Researcher: The target is a thioredoxin-dependent peroxiredoxin from Betaproteobacteria.

Target sequence: MQIDDFVAAATSGKTVKLSELRGKRVLVYFYPKDDTPGCTVEGMDFSRLYAEFQALNCEIFGVSRDSLSSHEKFKCKLEMPFELLSDPDEVLCKQFDVMKLKNSYGKEVMGVERSTFLFDEAGQLLQAWRGVKSAEHAQSVLDYLKSL

Starting minibinder: RELTPEEKYQLRKRGNAIRQDLLYRVARARRRGEDTPAARARAVAFLKRVIALFESLGVDPDGDDPPDDDQ

Predicted starting complex, target first:
């Protein structure tokens, strides 16, 4: 998978473009939906660990298909210290190949597979985690960063 | 035993209620100056146990809500 750049609308009135973040590590985590139990745990864990990510020169962005309005409320509720990217047209989801068929109450539906991507300071994809569970994921990413 | 779609829906709704109560308690603690990292960690740990239960029962903790009146 080749990711040269991306651009997305973000919370706090920002636009995030990967090519403008050279010199920093960039972590992008995709989650299914704002305001679910799993996404709340993951968001709170990344928020709790954010200072440690910053100490390792790593910025964090969360991504889902929800609107900016939904993201602003979700970010506020969890007091997230990082921005959320809005992908309602699935542009980033398709680029990162995170859409998967899943079983929802006996029906097949398309949804976002919880996945995380780490870019190095030069914008190269360094590591990817696909199909992860919410409960312990943020710590496992931090442990990986510490091992470098 | 496999849960029915209705049972899965009810558990998912209860998970959301637990999540909302957690966030309410965190916001209240912050307004009172009682919001600590330890208190947040305990609340998150409780929700993690709920998520683990959901996963063991085949309930997607991030799943869409089904309609309430499909009966």
């Amino acid at each position: 998978m080749q990711i040269d750049d991306f651009v997305a609308a973000a919370t706090s009135g920002k636009t995030v473009k990967l090519s403008e973040l050279r010199g920093k590590r960039v972590l992008v985590y995709f989650y299914p939906k704002d305001d679910t139990p799993g996404c709340t745990v993951e968001g709170m864990d990344f928020s709790r660990l954010y200072a440690e990510f910053q100490a390792l020169n790593c910025e964090i962005f969360g991504v889902s298909r929800d609107s900016l309005s939904s993201h602003e409320k979700f970010k506020c509720k969890l007091e997230m210290p990082f921005e959320l990217l809005s992908d309602p047209d699935e542009v980033l989801c398709k680029q990162f190949d995170v859409m998967k068929l899943k079983n929802s109450y006996g029906k097949e539906v398309m949804g976002v597979e919880r996945s995380t991507f780490l870019f190095d300071e030069a914008g190269q994809l360094l590591q990817a985690w696909r199909g992860v569970k919410s409960a312990e994921h943020a710590q496992s990413v931090l442990d990986y960063l510490k091992s470098l | 035993r496999e849960l029915t779609p209705e049972e899965k829906y009810q558990l998912r709704k209860r998970g959301n209620a637990i999540r909302q109560d957690l966030l309410y308690r965190v916001a209240r603690a912050r307004r009172r100056g009682e919001d600590t990292p330890a208190a947040r960690a305990r609340a998150v740990a409780f929700l993690k146990r709920v998520i683990a239960l959901f996963e063991s029962l085949g309930v997607d903790p991030d799943g869409d809500d089904p309609p309430d009146d499909d009966q």

Modeller: All the structures and effects on binding discussed here are computed predictions, not measurements.

Researcher: The first variant is N16->Y, in the binder's first helix, where the asparagine only grazes target D35 and P37. What happens?

Modeller: Predicted binding stays about the same. The tyrosine rests against target T36 and P37, but binder R19 loses its contact with T36, and binder D62 its hydrogen bond to the target's G38 backbone. Gains and losses may cancel. The starting design stays.

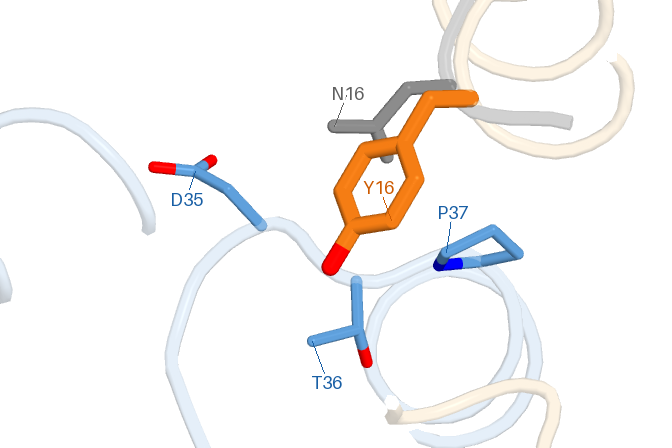
N16->Y near target D35, T36 and P37, with the old side chain gray, the new one orange and target residues blue. Only one of the repeated predictions is pictured each time, with dashes for its possible hydrogen bonds; a bond that most other predictions lack is treated as absent in the text.

Researcher: What about K48->Y, in the second helix? The lysine touches target V41, forms a salt bridge with D45 and hydrogen-bonds to the A135 backbone, though it sits near the positive R48.

Modeller: That is predicted to weaken binding sharply, so K48 stays. The tyrosine touches target V41, D45, A135 and E136, and hydrogen-bonds to D45 and the E136 backbone. It has no charge, however, and this acidic patch probably favors a positive partner.

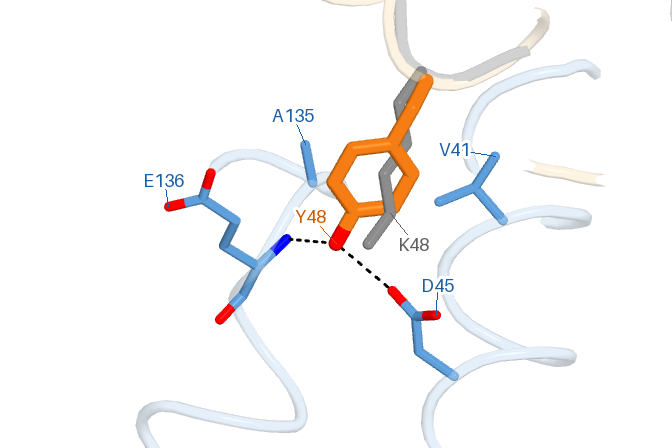
K48->Y beside target V41, D45, A135 and E136.

Researcher: Binder R30, in the first helix, forms a salt bridge with target E79. How does R30->K fare?

Modeller: Little changes in predicted binding, and the mutation is not kept. Lysine makes the same bridge, suggesting that either long, positive side chain can serve E79.

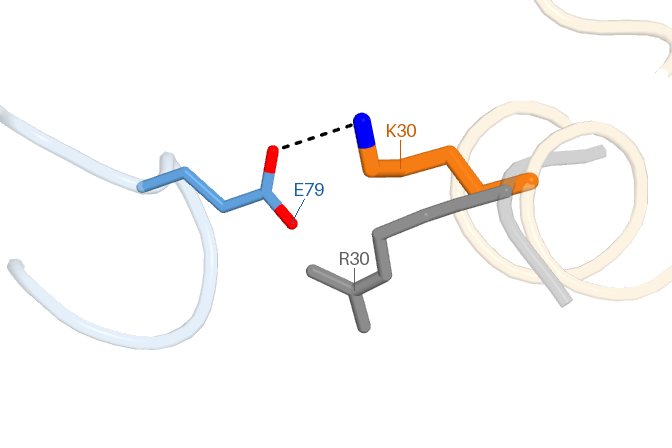
R30->K next to target E79.

Researcher: And L23->F? That first-helix leucine lies against target K77 and L78.

Modeller: It is predicted to weaken binding, so leucine remains. Phenylalanine keeps both contacts and reaches target T40, but binder R30 packs less closely on target E79, and binder K8 leaves target Y105. The larger, stiffer ring may disturb how the helix sits.

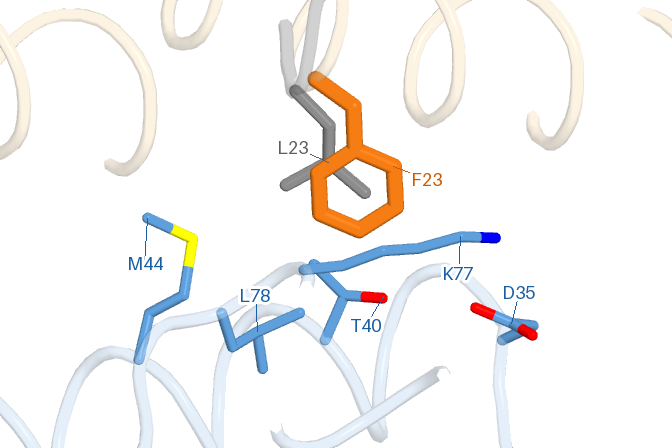
L23->F among target D35, T40, M44, K77 and L78.

Researcher: Back at binder position 16, N16->T replaces the asparagine that brushes target D35 and P37. What does that do?

Modeller: Binding is predicted to be essentially unchanged, and N16 stays. Threonine hardly reaches target P37. Since both a small side chain and a large one are tolerated, this position seems to contribute little in the starting design.

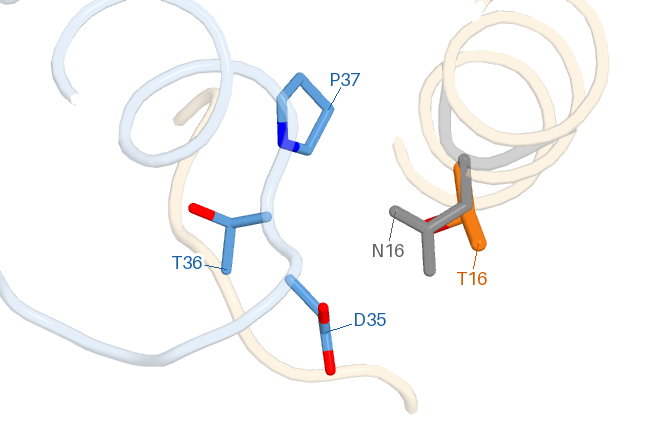
N16->T near target D35, T36 and P37.

Researcher: Next is R19->Y, in the first helix. The arginine lies against target D35, T36 and T40, with a salt bridge to D35 and a hydrogen bond to its backbone. Target K77, also positive, is close by.

Modeller: The prediction is much weaker binding, so R19 is retained. Tyrosine hydrogen-bonds to target D35 and T40 and adds contact with P37, yet the salt bridge is gone. As at binder position 48, neutral hydrogen bonds appear to be a poor substitute for a charge pair.

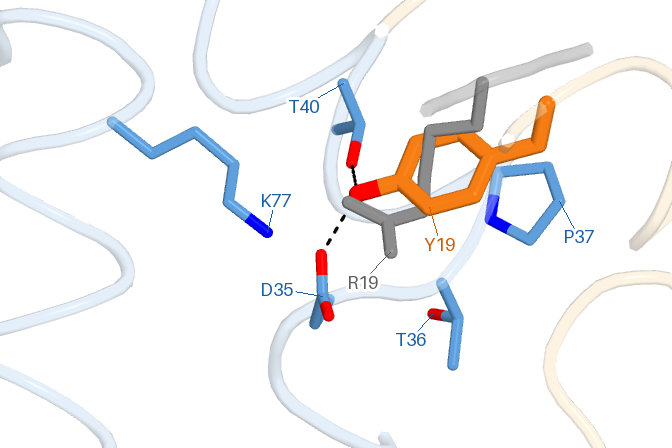
R19->Y with target D35, T36, P37, T40 and K77.

Researcher: Binder I51, in the second helix, covers target P37 and V41. What comes of I51->T?

Modeller: There is no clear predicted effect on binding, and isoleucine stays. Threonine keeps target P37 but loses V41. Meanwhile binder K48 gains a salt bridge with target E136, which might offset the lost packing.

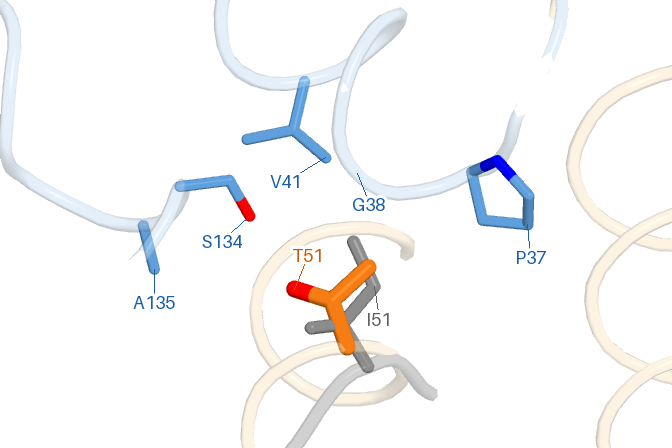
I51->T near target P37, G38, V41, S134 and A135.

Researcher: D65->R lies in the loop after the binder's second helix. The aspartate has no consistent contact with the target. What is the result?

Modeller: This mutation is predicted to strengthen binding, and the variant becomes the best design so far. The arginine lies against target Y105, whose aromatic ring suits a long side chain with a flat, positive tip. The backbone hydrogen bond to Y105 passes from binder D64 to D60, and binder P5 reaches target G106. The benefit probably comes from enclosing this target loop more fully.

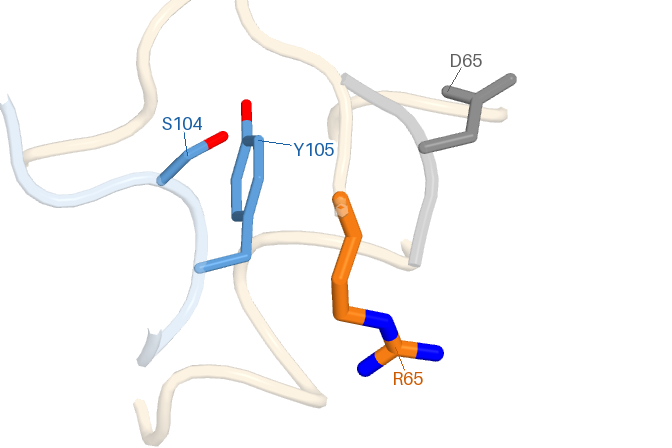
D65->R beside target S104 and Y105.

Researcher: With R65 in place, what about its loop neighbor, D64->Q? The aspartate touches target K33 and forms a salt bridge with it, while a backbone hydrogen bond links it to S104.

Modeller: Predicted binding holds roughly steady, so D64 stays. Glutamine keeps the K33 contact and the backbone bond but gives up the bridge. That bridge also disappears in several earlier variants, so it looks dispensable.

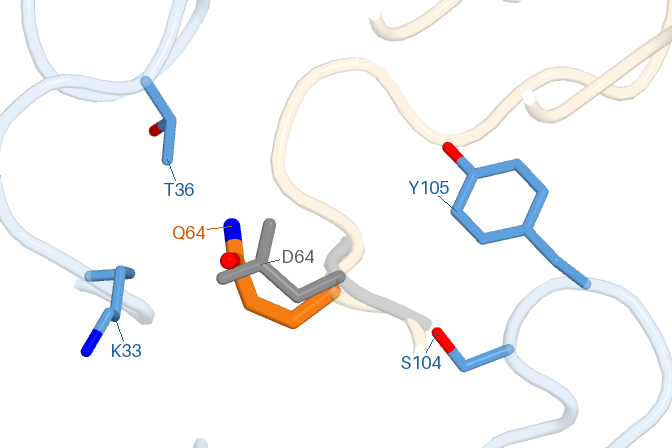
D64->Q with target K33, T36, S104 and Y105.

Researcher: In the same loop, binder D60 has a salt bridge with target K102 and the backbone hydrogen bond to Y105. How does D60->A compare?

Modeller: Binding is predicted to weaken greatly, and the mutation is dropped. Alanine makes no lasting target contact, and binder P66 also comes away from target K107. Unlike D64, this aspartate seems to anchor the binder's loop.

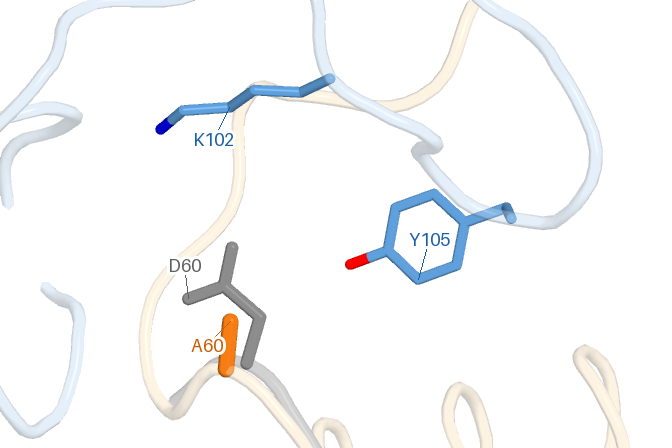
D60->A near target K102 and Y105.

Researcher: What does R12->Q do? In the best design so far, that first-helix arginine rests on target T36 and Y105.

Modeller: Weaker binding is predicted, so R12 stays. Glutamine touches and hydrogen-bonds to target Y105 but no longer reaches T36, and the backbone bond between binder D60 and Y105 is lost. A shorter side chain may be unable to span the two target loops.

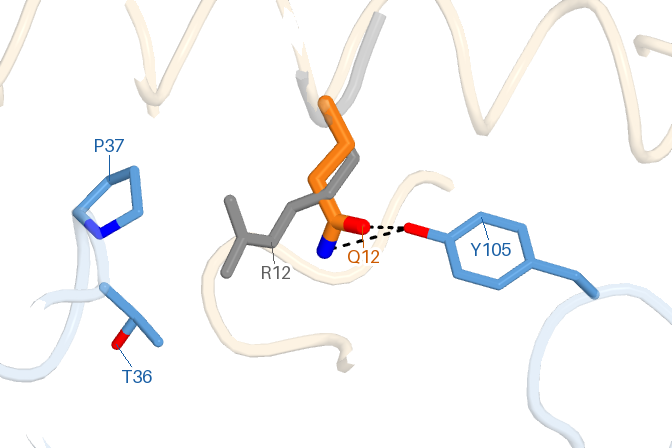
R12->Q with target T36, P37 and Y105.

Researcher: Binder L47, in the second helix, touches target V41. What follows from L47->T?

Modeller: The variant is predicted to bind about as well as the best design so far, and is not adopted. Threonine contacts target P37 and V41. Binder L23 picks up target T40 and M44, while binder L22 leaves M44, so nearby packing may rearrange enough to accommodate the smaller residue.

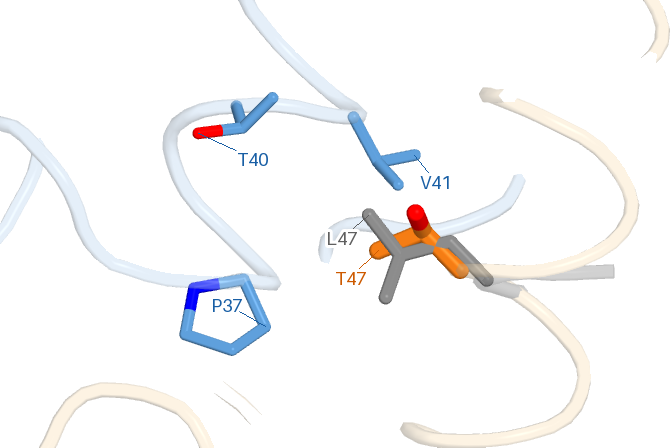
L47->T beside target P37, T40 and V41.

Researcher: And D68->E, near the binder's C-terminus? This loop aspartate just skims target K107.

Modeller: It makes no real difference to predicted binding, and D68 remains. The glutamate finds no stable partner on the target, so extra reach apparently offers nothing here.

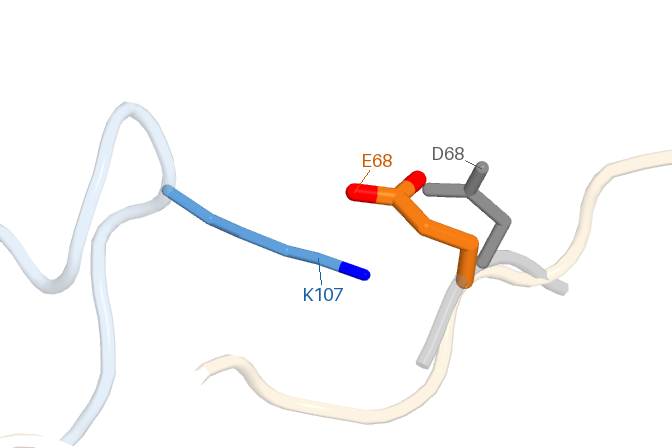
D68->E near target K107.

Researcher: R12->Y returns to the binder arginine lying on target T36 and Y105. How does it do?

Modeller: Tyrosine is predicted to strengthen binding, and joins R65 in the best design so far. It packs against target P37 and Y105, both rings that pair well with an aromatic face. Binder N16 now touches P37 and hydrogen-bonds to the target's D35 backbone, and binder L23 reaches T40. Taken with the glutamine result, this suggests that position 12 needs the size to span both target loops, and can do without a charge.

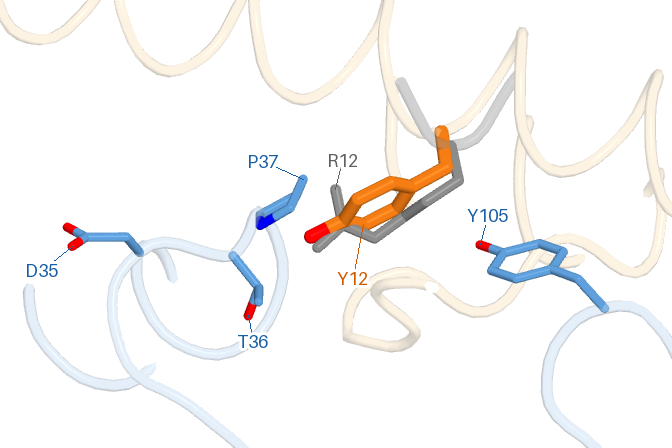
R12->Y with target D35, T36, P37 and Y105.

Researcher: On that design, what about I51->V? The second-helix isoleucine still covers target P37 and V41.

Modeller: The mutation is predicted to weaken binding, so I51 is kept. Valine holds target P37 but loses V41, and binder L23 and R40 both lose contact with target M44. Threonine also lost V41, without penalty, in the starting design, so that contact alone cannot explain the result. The wider loosening around M44 may be what counts.

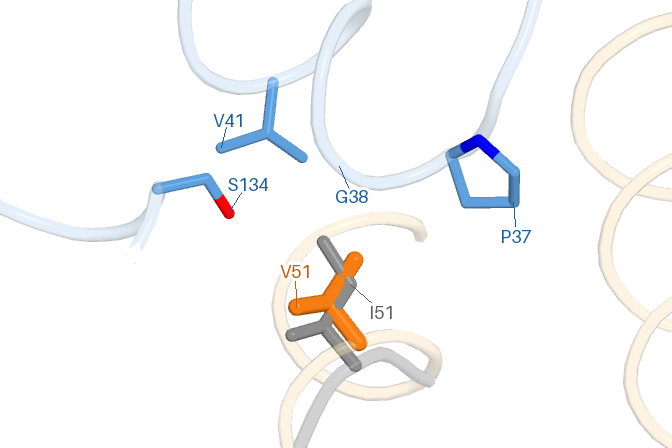
I51->V near target P37, G38, V41 and S134.

Researcher: Binder L23 now sits against target T40, M44 and L78. What is the effect of L23->E?

Modeller: Predicted binding weakens severely, and leucine stays. Glutamate forms a salt bridge with target K77, but abandons the leucine's packing and brings a negative charge near target D35. Binder R19 also loses its bridge to that aspartate. Together with the phenylalanine result, this points to a site that prefers a medium-sized, nonpolar side chain.

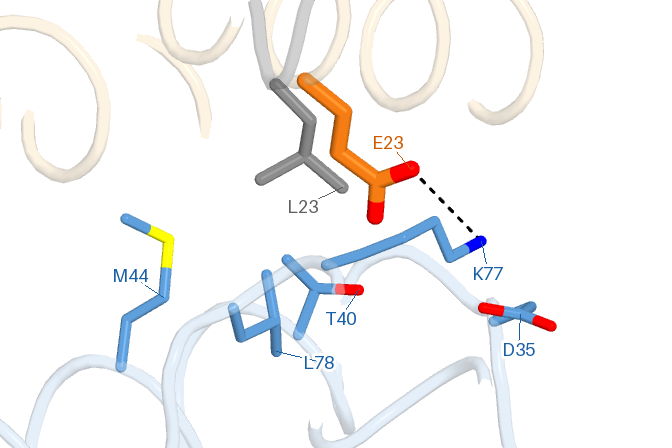
L23->E among target D35, T40, M44, K77 and L78.

Researcher: L47->T comes up again, this time with Y12 present. The binder's leucine now touches target P37, T40 and V41. What happens?

Modeller: Here it is predicted to weaken binding substantially, and is not kept. Threonine retains target P37 and V41 but loses T40. Binder L23 also leaves T40, and binder N16 loses its bond to the target's D35 backbone. The same mutation was neutral before, when leucine touched only V41. It probably now supports a more closely packed patch, so there is more to lose.

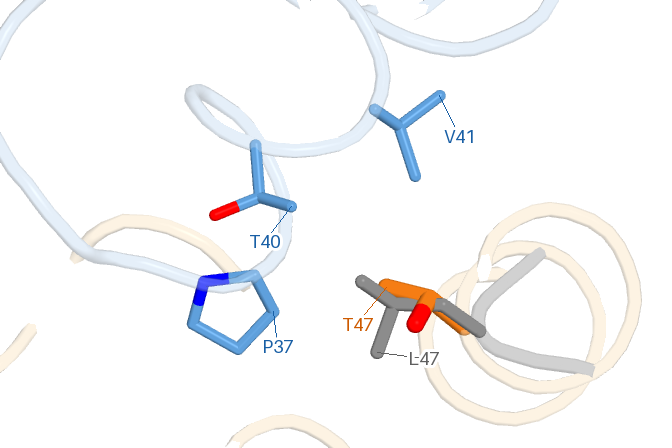
L47->T in the Y12 design, beside target P37, T40 and V41.

Researcher: Which design is best overall?

Modeller: The one carrying D65->R and R12->Y. It is predicted to bind more strongly than the starting design, with a confidently modelled interface.

Final sequence: RELTPEEKYQLYKRGNAIRQDLLYRVARARRRGEDTPAARARAVAFLKRVIALFESLGVDPDGDRPPDDDQ

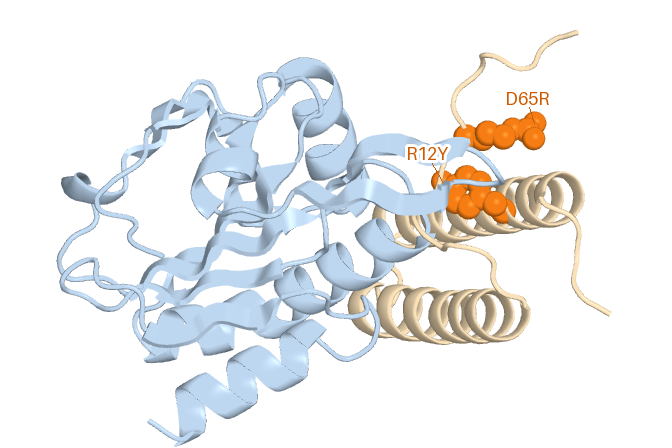
The whole final complex, with the target pale blue, the binder pale orange and the side chains that differ from the start as orange spheres.

Researcher: What does this target want from a binder?

Modeller: The predictions favor nonpolar packing over target P37, T40, V41, M44 and L78, supplied by binder L23, L47 and I51. They also favor large side chains around target Y105: an aromatic at binder position 12 that also reaches P37, and an arginine at 65.

Certain charge pairs appear to carry the interface too. Binder position 19 favors a positive side chain for target D35, position 48 a positive one for D45 and E136, and position 60 a negative one for K102. Binder D62 lies against the target near T36 and C39 and pairs with R114, though its importance is untested. Position 30 accepts arginine or lysine opposite target E79, while 64 and 68 tolerate the changes tried, as does 16 in the starting design.

The predictions argue against neutralizing positions 19, 48 or 60, putting an acid or a bulky ring at 23, shortening 12, or shrinking 47 or 51 once Y12 and R65 are present. A mutation tolerated in one design can be costly in another whose packing has changed.